Fitting an antibody to a charged and greasy surface of L-dopachrome isomerase

How do you cover a surface where acids and bases sit right beside hydrophobic side chains? Burying a charge costs it water, so a binder must offer a partner or leave it room. That is the problem posed by this site, made of helices and loops, on L-dopachrome isomerase from Selaginella moellendorffii. Every structure and every change in binding here is a computer's prediction, with nothing measured.

The target sequence: MPTLNISTNVPLDGVSTSDILKDASRTVARVLGKPESYVMIIINGAVPISFGGSEEPAAYGELVSIGAISPDSNKKLSKAIAELLQSKLAVPPNRFYIKFYDVKGSNFGWNGSTF

The starting antibody Fv: VH: QVQLQETGGGLVQPGGSMKISCVTSGFDFSKSFMSWVRQSPGKGLEWVAEIVKLTSEITTYYAPSVKGRFTVSRDDSQNMVYLQMNNLRAEDTGIYYCAQLNSKIIVFDYWGQGTTVTVSS VL: DIVLTQTPLTLPVSPGQRATISCRASQSLSDGFGLFLNWYQQKPGQPPKLLVHAASKLESGVPARFSGSGSGTDFTLTIHPVEPEDFATYYCQQFYKNRITFGGGTKLEIK

Predicted structure:
């Protein structure tokens, strides 16, 4: 049920996306205090992005969760995901936005139903 | 075969220091969440510390009862976890287990046999 | 931290009877999706062994005479029928909000 969706203009050809997915999944799970088996990570590469009028490496992320969203967890996740994207994709932290959504279980579908 | 073996326990005076170790084998240590859990007759099981390498950084977590006094560390080249315990108190007495946290469902799947730490005058 | 209170502290039973062990949490252990409570068995001189995760899901190799149930703040582990090898101490464990805590334990003893 926590879902992190990342879009970047960096091409993913020749990048170990498996490593990015694994590291992101463990990080989201640990910071939110939820089992990793609940976590979905999506990464989209080679997406056209302009930030500040520049097409230099950039990224945008969205994290959706039923609870566990707080100012403290948001700061930790913003930092941790920025570090991951910098180390794996060379996206500078100052060219990365992430938004956090705290949703009700009734607004989140899974297994043919809602939570 | 997953194996965990703690060493380094013994007798120490209050206010003293001790370092205990855990050697591991049979799993991907570099991606694993490793924990120290202690047990005493009066308090039962108590989670003490956790260490994991998230992304490229080492991340650590501590129980409030040990924060500032204990330091957990790891050596991925040797598959070792350490617990440096400073300013020890009588209430730190117990059996210290090294345990692997299964982050998929947040359970302790594998435990060592434990090493005994006794803090006594 | 979330406090887990186990009752009873000691539970004398005869083999063949039903044992019911309670774990009460100081806060709800559910986010509407998952139940963040596990059960362990510990025999003298051994580390704990996982029996149940997510309140009710038996681990592989755990006999069907064990069952877990509950939600919110109230959880139970039931053993029926109790066998001689089941005399041990049982612990509940929670993991809500990044802080793992254990219950105080329930010692299942022969009556």
């Amino acid at each position: 049920m926590p879902t992190l969706n990342i879009s970047t203009n960096v091409p993913l050809d020749g990048v170990s996306t498996s490593d990015i997915l694994k590291d992101a999944s463990r990080t989201v799970a640990r910071v939110l205090g939820k089992p990793e088996s609940y976590v979905m990570i999506i990464i989209n590469g080679a997406v056209p992005i302009s930030f500040g009028g520049s097409e230099e490496p950039a990224a945008y992320g969205e994290l959706v969760s039923i609870g566990a969203i707080s100012p403290d967890s948001n700061k930790k996740l913003s930092k941790a995901i920025a570090e991951l994207l910098q180390s794996k994709l060379a996206v500078p932290p100052n060219r990365f936005y992430i938004k956090f959504y705290d949703v009700k279980g009734s607004n989140f579908g899974w297994n043919g139903s809602t939570f | 075969q997953v194996q965990l073996q703690e060493t380094g326990g013994g007798l120490v005076q209050p206010g003293g220091s001790m370092k205990i170790s855990c050697v591991t084998s049979g799993f991907d240590f570099s991606k694993s969440f490793m924990s120290w859990v202690r047990q005493s007759p009066g308090k039962g099981l108590e989670w003490v510390a956790e260490i994991v390498k998230l992304t490229s950084e080492i991340t650590t977590y501590y129980a409030p009862s040990v924060k500032g006094r204990f330091t957990v560390s790891r050596d991925d080249s040797q598959n070792m976890v350490y617990l440096q315990m400073n300013n020890l108190r009588a209430e730190d007495t117990g059996i210290y287990y090294c345990a692997q946290l299964n982050s998929k469902i947040i359970v302790f799947d594998y435990w060592g046999q434990g090493t005994t730490v006794t803090v006594s005058s | 931290d979330i406090v887990l209170t186990q009752t009873p502290l000691t539970l004398p039973v005869s083999p063949g009877q039903r044992a019911t062990i309670s774990c009460r949490a100081s806060q709800s252990l559910s986010d509407g999706f998952g139940l963040f409570l596990n059960w362990y068995q510990q025999k003298p001189g051994q580390p704990p062994k996982l029996l149940v995760h997510a309140a009710s899901k038996l681990e592989s190799g755990v006999p069907a005479r064990f069952s877990g149930s509950g939600s919110g703040t109230d959880f139970t582990l039931t053993i029926h029928p109790v066998e001689p090898e089941d005399f041990a101490t049982y612990y509940c464990q929670q993991f809500y909000k990044n802080r793992i805590t254990f219950g105080g334990g329930t010692k299942l003893e022969i009556k």

Numbering is sequential along each chain. H: and L: mark the antibody's heavy and light chains, and target residues have no prefix. At the outset, the heavy chain meets the helix bearing Arg26 and Arg30, while the light chain lies against Met1, Pro35 and Tyr38. Each variant is compared with the parent sequence, meaning the best design so far.

1. We begin in CDR-L1 with L:D31F, and predicted binding is weaker. The aspartate rests against Met1 and forms a salt bridge with Lys34. Phenylalanine cannot pair with that charge, which may explain the loss, although the model cannot place this variant reliably. We keep the aspartate.

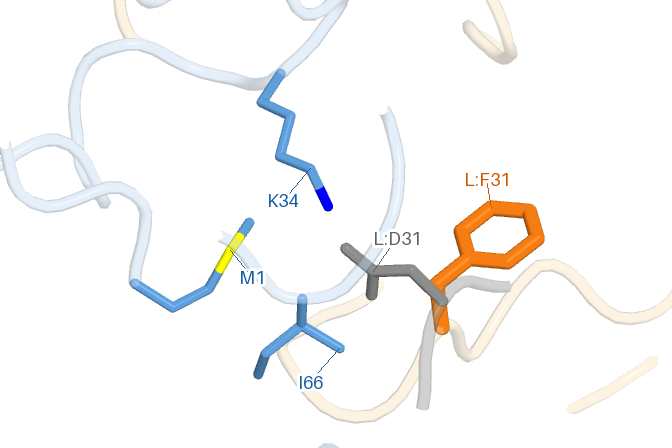
L:D31F near Met1, Lys34 and Ile66, with the old side chain gray, the new one orange and target residues blue. Throughout, dashed lines are the polar contacts of just the one model drawn; some don't hold up in repeat predictions, and the text doesn't count them.

2. H:T55I, in CDR-H2, is expected to help. Threonine packs against Leu84, whereas isoleucine also reaches Asp23, Thr27 and Glu83. Both side chains are beta-branched, but the new one trades a hydroxyl for more hydrocarbon, which plausibly fills the space between two target helices better. This becomes the parent sequence.

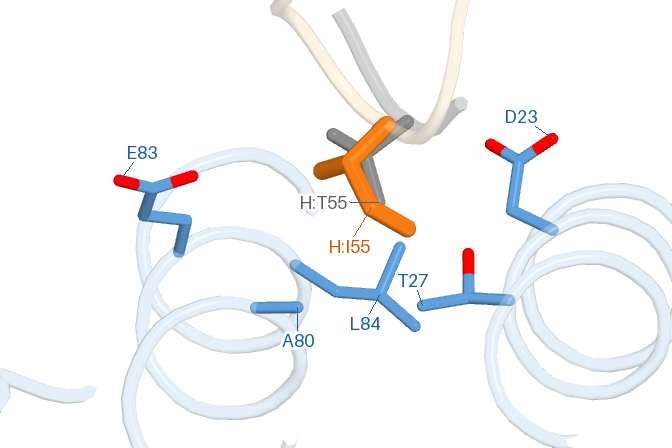
H:T55I among Asp23, Thr27, Ala80, Glu83 and Leu84.

3. With H:E57W, L:G34V and L:N98M together, predicted binding is far weaker. In the parent sequence, H:Glu57 pairs with Lys79, L:Gly34 grazes Tyr38, and L:Asn98 hydrogen-bonds to the Gly33 backbone. Losing those polar partners could be costly, but without a trustworthy structure we cannot assign blame. None is kept.

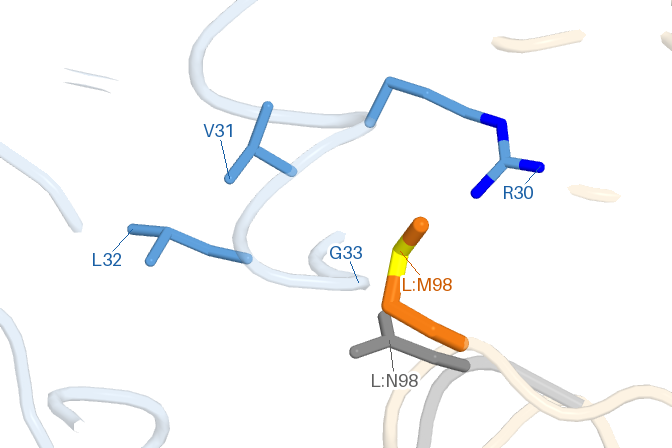
L:N98M beside Arg30, Val31, Leu32 and Gly33.

4. Combining H:V52L, L:F33H and L:F95L is expected to hurt badly. H:Val52 only brushes Arg26, but L:Phe33 nestles among Met1, Tyr38, Trp110 and Phe115, and L:Phe95 lies against Pro35. Disturbed packing is a possible cause, though the variant's position on the target is too uncertain to tell. The parent sequence stands.

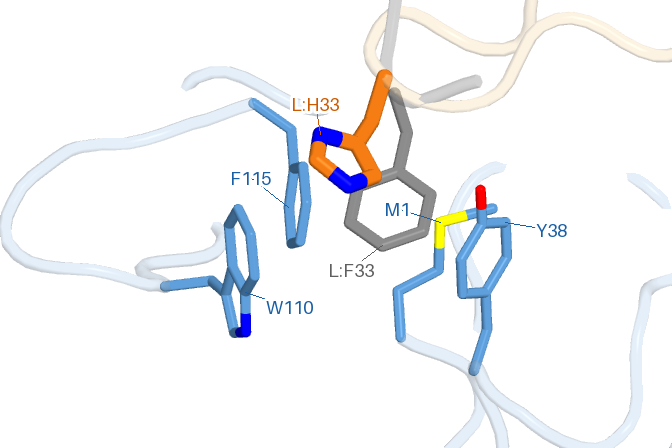
L:F33H with Met1, Tyr38, Trp110 and Phe115.

5. H:F33Q, in CDR-H1, leaves predicted binding about the same. The ring packs against Arg30, which glutamine hardly reaches, and H:Leu54 also loses contact with Arg26. Apparently the ring is not essential here, but with nothing gained, phenylalanine stays.

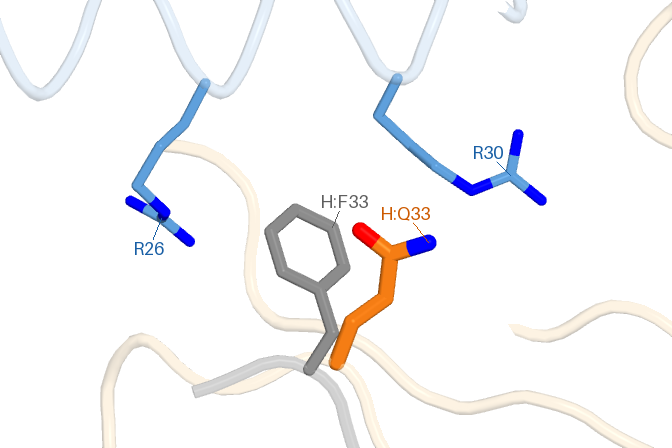
H:F33Q next to Arg26 and Arg30.

6. Reversing a CDR-H2 charge with H:E57R makes predicted binding weaker. Glutamate pairs with Lys79 while sitting near the like-charged Glu83, and arginine simply swaps partner and repulsion. Elsewhere, H:Lys31 loses its salt bridge to Asp23, and H:Lys53 its backbone hydrogen bond to Arg26. The cost may therefore extend beyond the mutated residue. We retain glutamate.

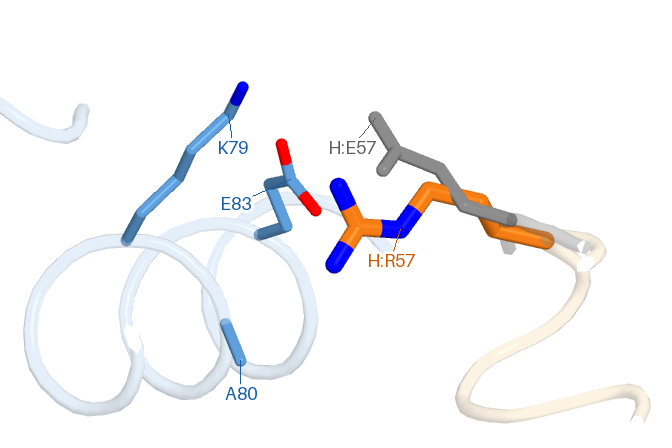
H:E57R facing Lys79, Ala80 and Glu83.

7. In CDR-H3, H:K104F gives stronger predicted binding. The salt bridge to Glu36 goes, but the ring packs against both Glu36 and Ser37, and the backbone hydrogen bonds to Ser37 survive. H:Phe33 also picks up Arg26. Broader packing seems to outweigh an ion pair that must compete with water. We carry this forward.

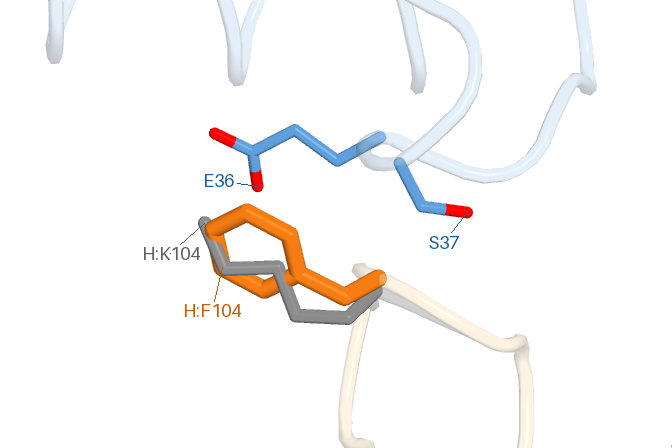
H:K104F against Glu36 and Ser37.

8. H:K31L, in CDR-H1, is expected to make little difference. Leucine preserves the packing and backbone hydrogen bond with Arg26. It gives up the Asp23 salt bridge but also removes a positive charge near Arg26, and these effects may cancel. Lysine remains.

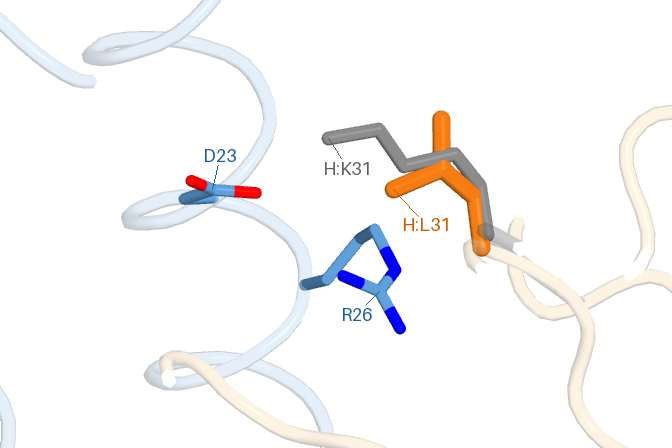
H:K31L alongside Asp23 and Arg26.

9. Next come H:I106L, L:S30T and L:G34I, and predicted binding is stronger. H:Leu106 adds Lys34 to the existing Pro35 contact. Where glycine only skimmed Tyr38, L:Ile34 packs against Met1, Pro35 and Tyr38, while L:30 stays off the target. Better coverage around Pro35 is a reasonable explanation, though no mutation is tested alone. All three enter the parent sequence.

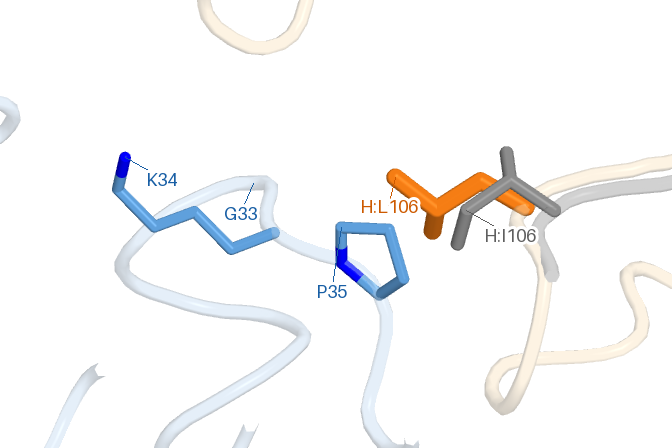
H:I106L by Gly33, Lys34 and Pro35.

10. The set H:L54Y, H:S56Y and L:I34L is expected to hurt. H:Tyr54 keeps Thr27 and Arg30, adding Val31 and a backbone hydrogen bond to Arg26. H:Tyr56 trades serine's hydrogen bond to Glu83 for one to Ser87, and L:Leu34 keeps the same neighbors. H:Ile55 loses Ala80, so the rings may crowd CDR-H2, but the contacts give no clear answer. We discard the set.

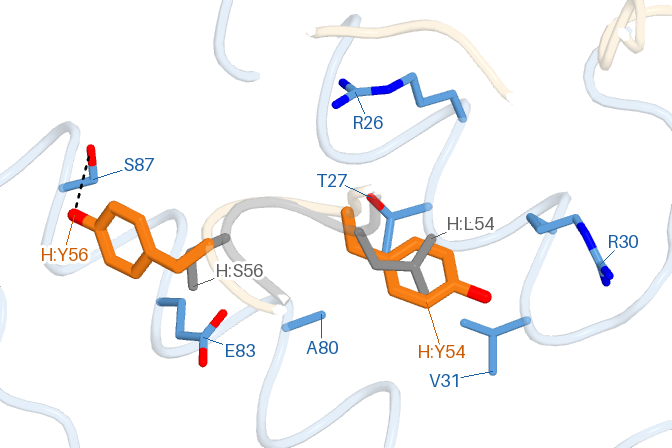
H:L54Y and H:S56Y with Arg26, Thr27, Arg30, Val31, Glu83 and Ser87.

11. For H:F33L, H:E57P and H:I105L, predicted binding is weaker. H:Leu33 still packs against both arginines, and H:105 remains at the fringe of Pro35. Proline, however, forfeits the Lys79 salt bridge, and neighboring H:Ser56 loses its hydrogen bond to Glu83. That makes proline the likeliest suspect in this group. The parent sequence is unchanged.

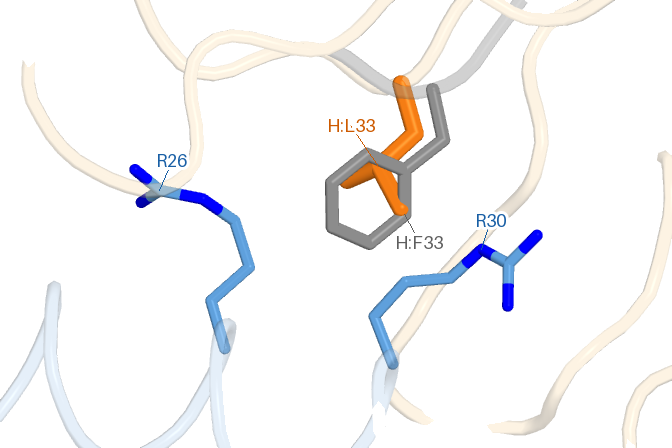
H:F33L near Arg26 and Arg30.

12. Together, H:I55H, L:F36L and L:F95S are expected to hurt. Histidine keeps Glu83 and Leu84 but leaves Asp23 and Ala80 for Lys88. L:Leu36 still meets Pro35, and L:Ser95 gives up only glancing contacts. A poorer fit at H:55 could be responsible, although this variant cannot isolate it. We take none forward.

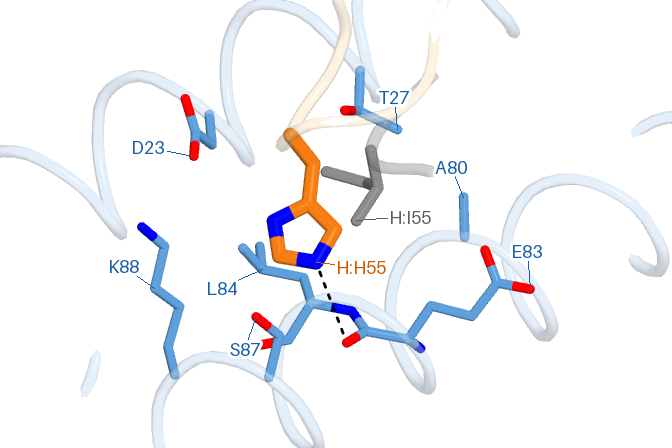
H:I55H amid Asp23, Ala80, Glu83, Leu84 and Lys88.

13. Predicted binding is stronger with H:V107T, L:G32N and L:F95N. L:Asn32 reaches Ile66, where glycine had no lasting contact, while neither H:Thr107 nor L:Asn95 holds the target. L:Asn98 gains packing and a backbone hydrogen bond at Arg30, but it did so in variant 12 too, and CDR-H3 sheds some contacts. The cause is unclear, and we adopt all three.

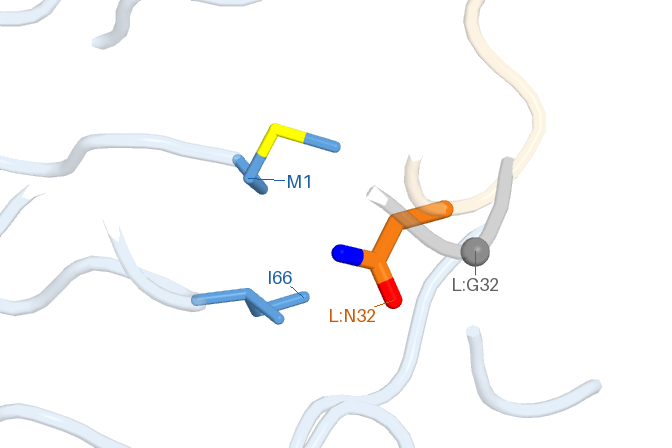
L:G32N near Met1 and Ile66.

14. L:F33K, L:F36Y and L:I100V, made together, are expected to help. By now L:Phe33 packs only against Phe115. Lysine keeps that contact and adds a hydrogen bond to the Thr114 backbone, which may suit this chain end. L:Tyr36 stays on Pro35, L:Val100 is away from the target, and H:Phe104 regains its packing on Ser37. The credit belongs to the group, which joins the parent sequence.

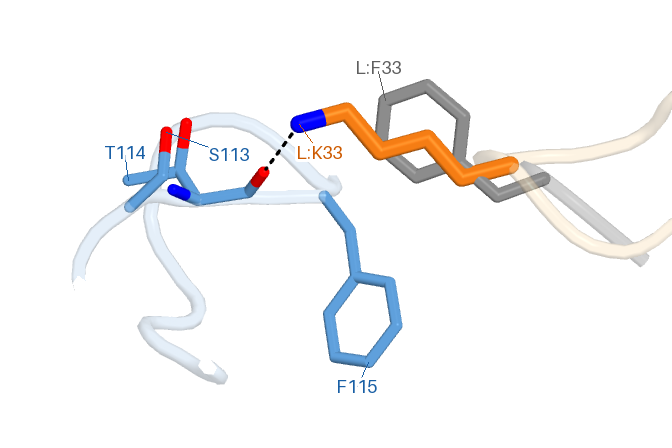
L:F33K beside Ser113, Thr114 and Phe115.

15. H:I55Y is expected to hurt. Tyrosine retains Asp23, Glu83 and Leu84, reaches Lys88 and hydrogen-bonds to Ser87, but loses Ala80. As with histidine, the ring extends along the helix, suggesting that a snug fit matters more than reach. Isoleucine stays.

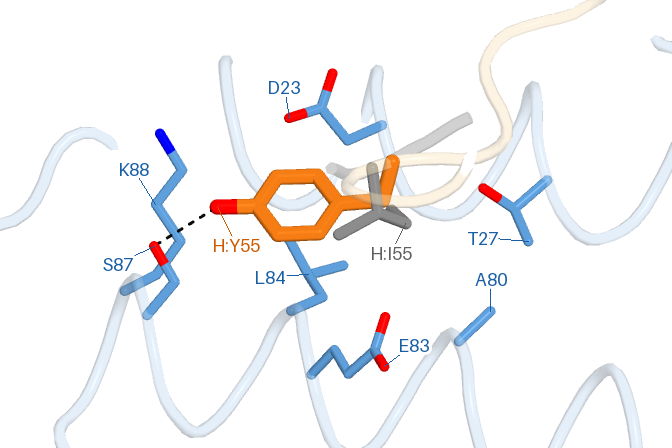
H:I55Y among Asp23, Ala80, Glu83, Leu84, Ser87 and Lys88.

The best design is variant 14, with a confidently modelled interface and far stronger predicted binding than the start. It carries H:T55I, H:K104F, H:I106L, H:V107T, L:S30T, L:G32N, L:F33K, L:G34I, L:F36Y, L:F95N and L:I100V.

Its sequence: VH: QVQLQETGGGLVQPGGSMKISCVTSGFDFSKSFMSWVRQSPGKGLEWVAEIVKLISEITTYYAPSVKGRFTVSRDDSQNMVYLQMNNLRAEDTGIYYCAQLNSFILTFDYWGQGTTVTVSS VL: DIVLTQTPLTLPVSPGQRATISCRASQSLTDNKILYLNWYQQKPGQPPKLLVHAASKLESGVPARFSGSGSGTDFTLTIHPVEPEDFATYYCQQNYKNRVTFGGGTKLEIK

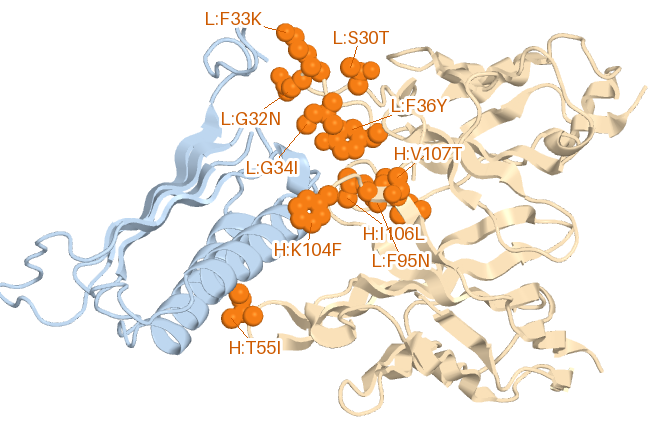
The whole final complex, with the target pale blue, the antibody pale orange and side chains that differ from the start as orange spheres.

So what does this target want? The predictions most clearly favor a compact, branched hydrophobe at H:55, against Ala80 and Leu84, and phenylalanine at H:104, over Glu36 and Ser37. With evidence only from combined mutations, they also favor aliphatic side chains at L:34 and H:106 around Pro35, and a long hydrogen-bond donor at L:33.

Around that packing, the favored design keeps acids by the target's bases: L:Asp31, originally paired with Lys34, H:Glu57 at Lys79, and the untested H:Glu50 at Arg30. H:Ser56 and L:Asn98 supply hydrogen bonds, while H:31 and H:33 tolerate some change. The predictions argue against rings at H:55, charge reversal at H:57 and phenylalanine at L:31, and they caution against crowding CDR-H2 just to gain contacts.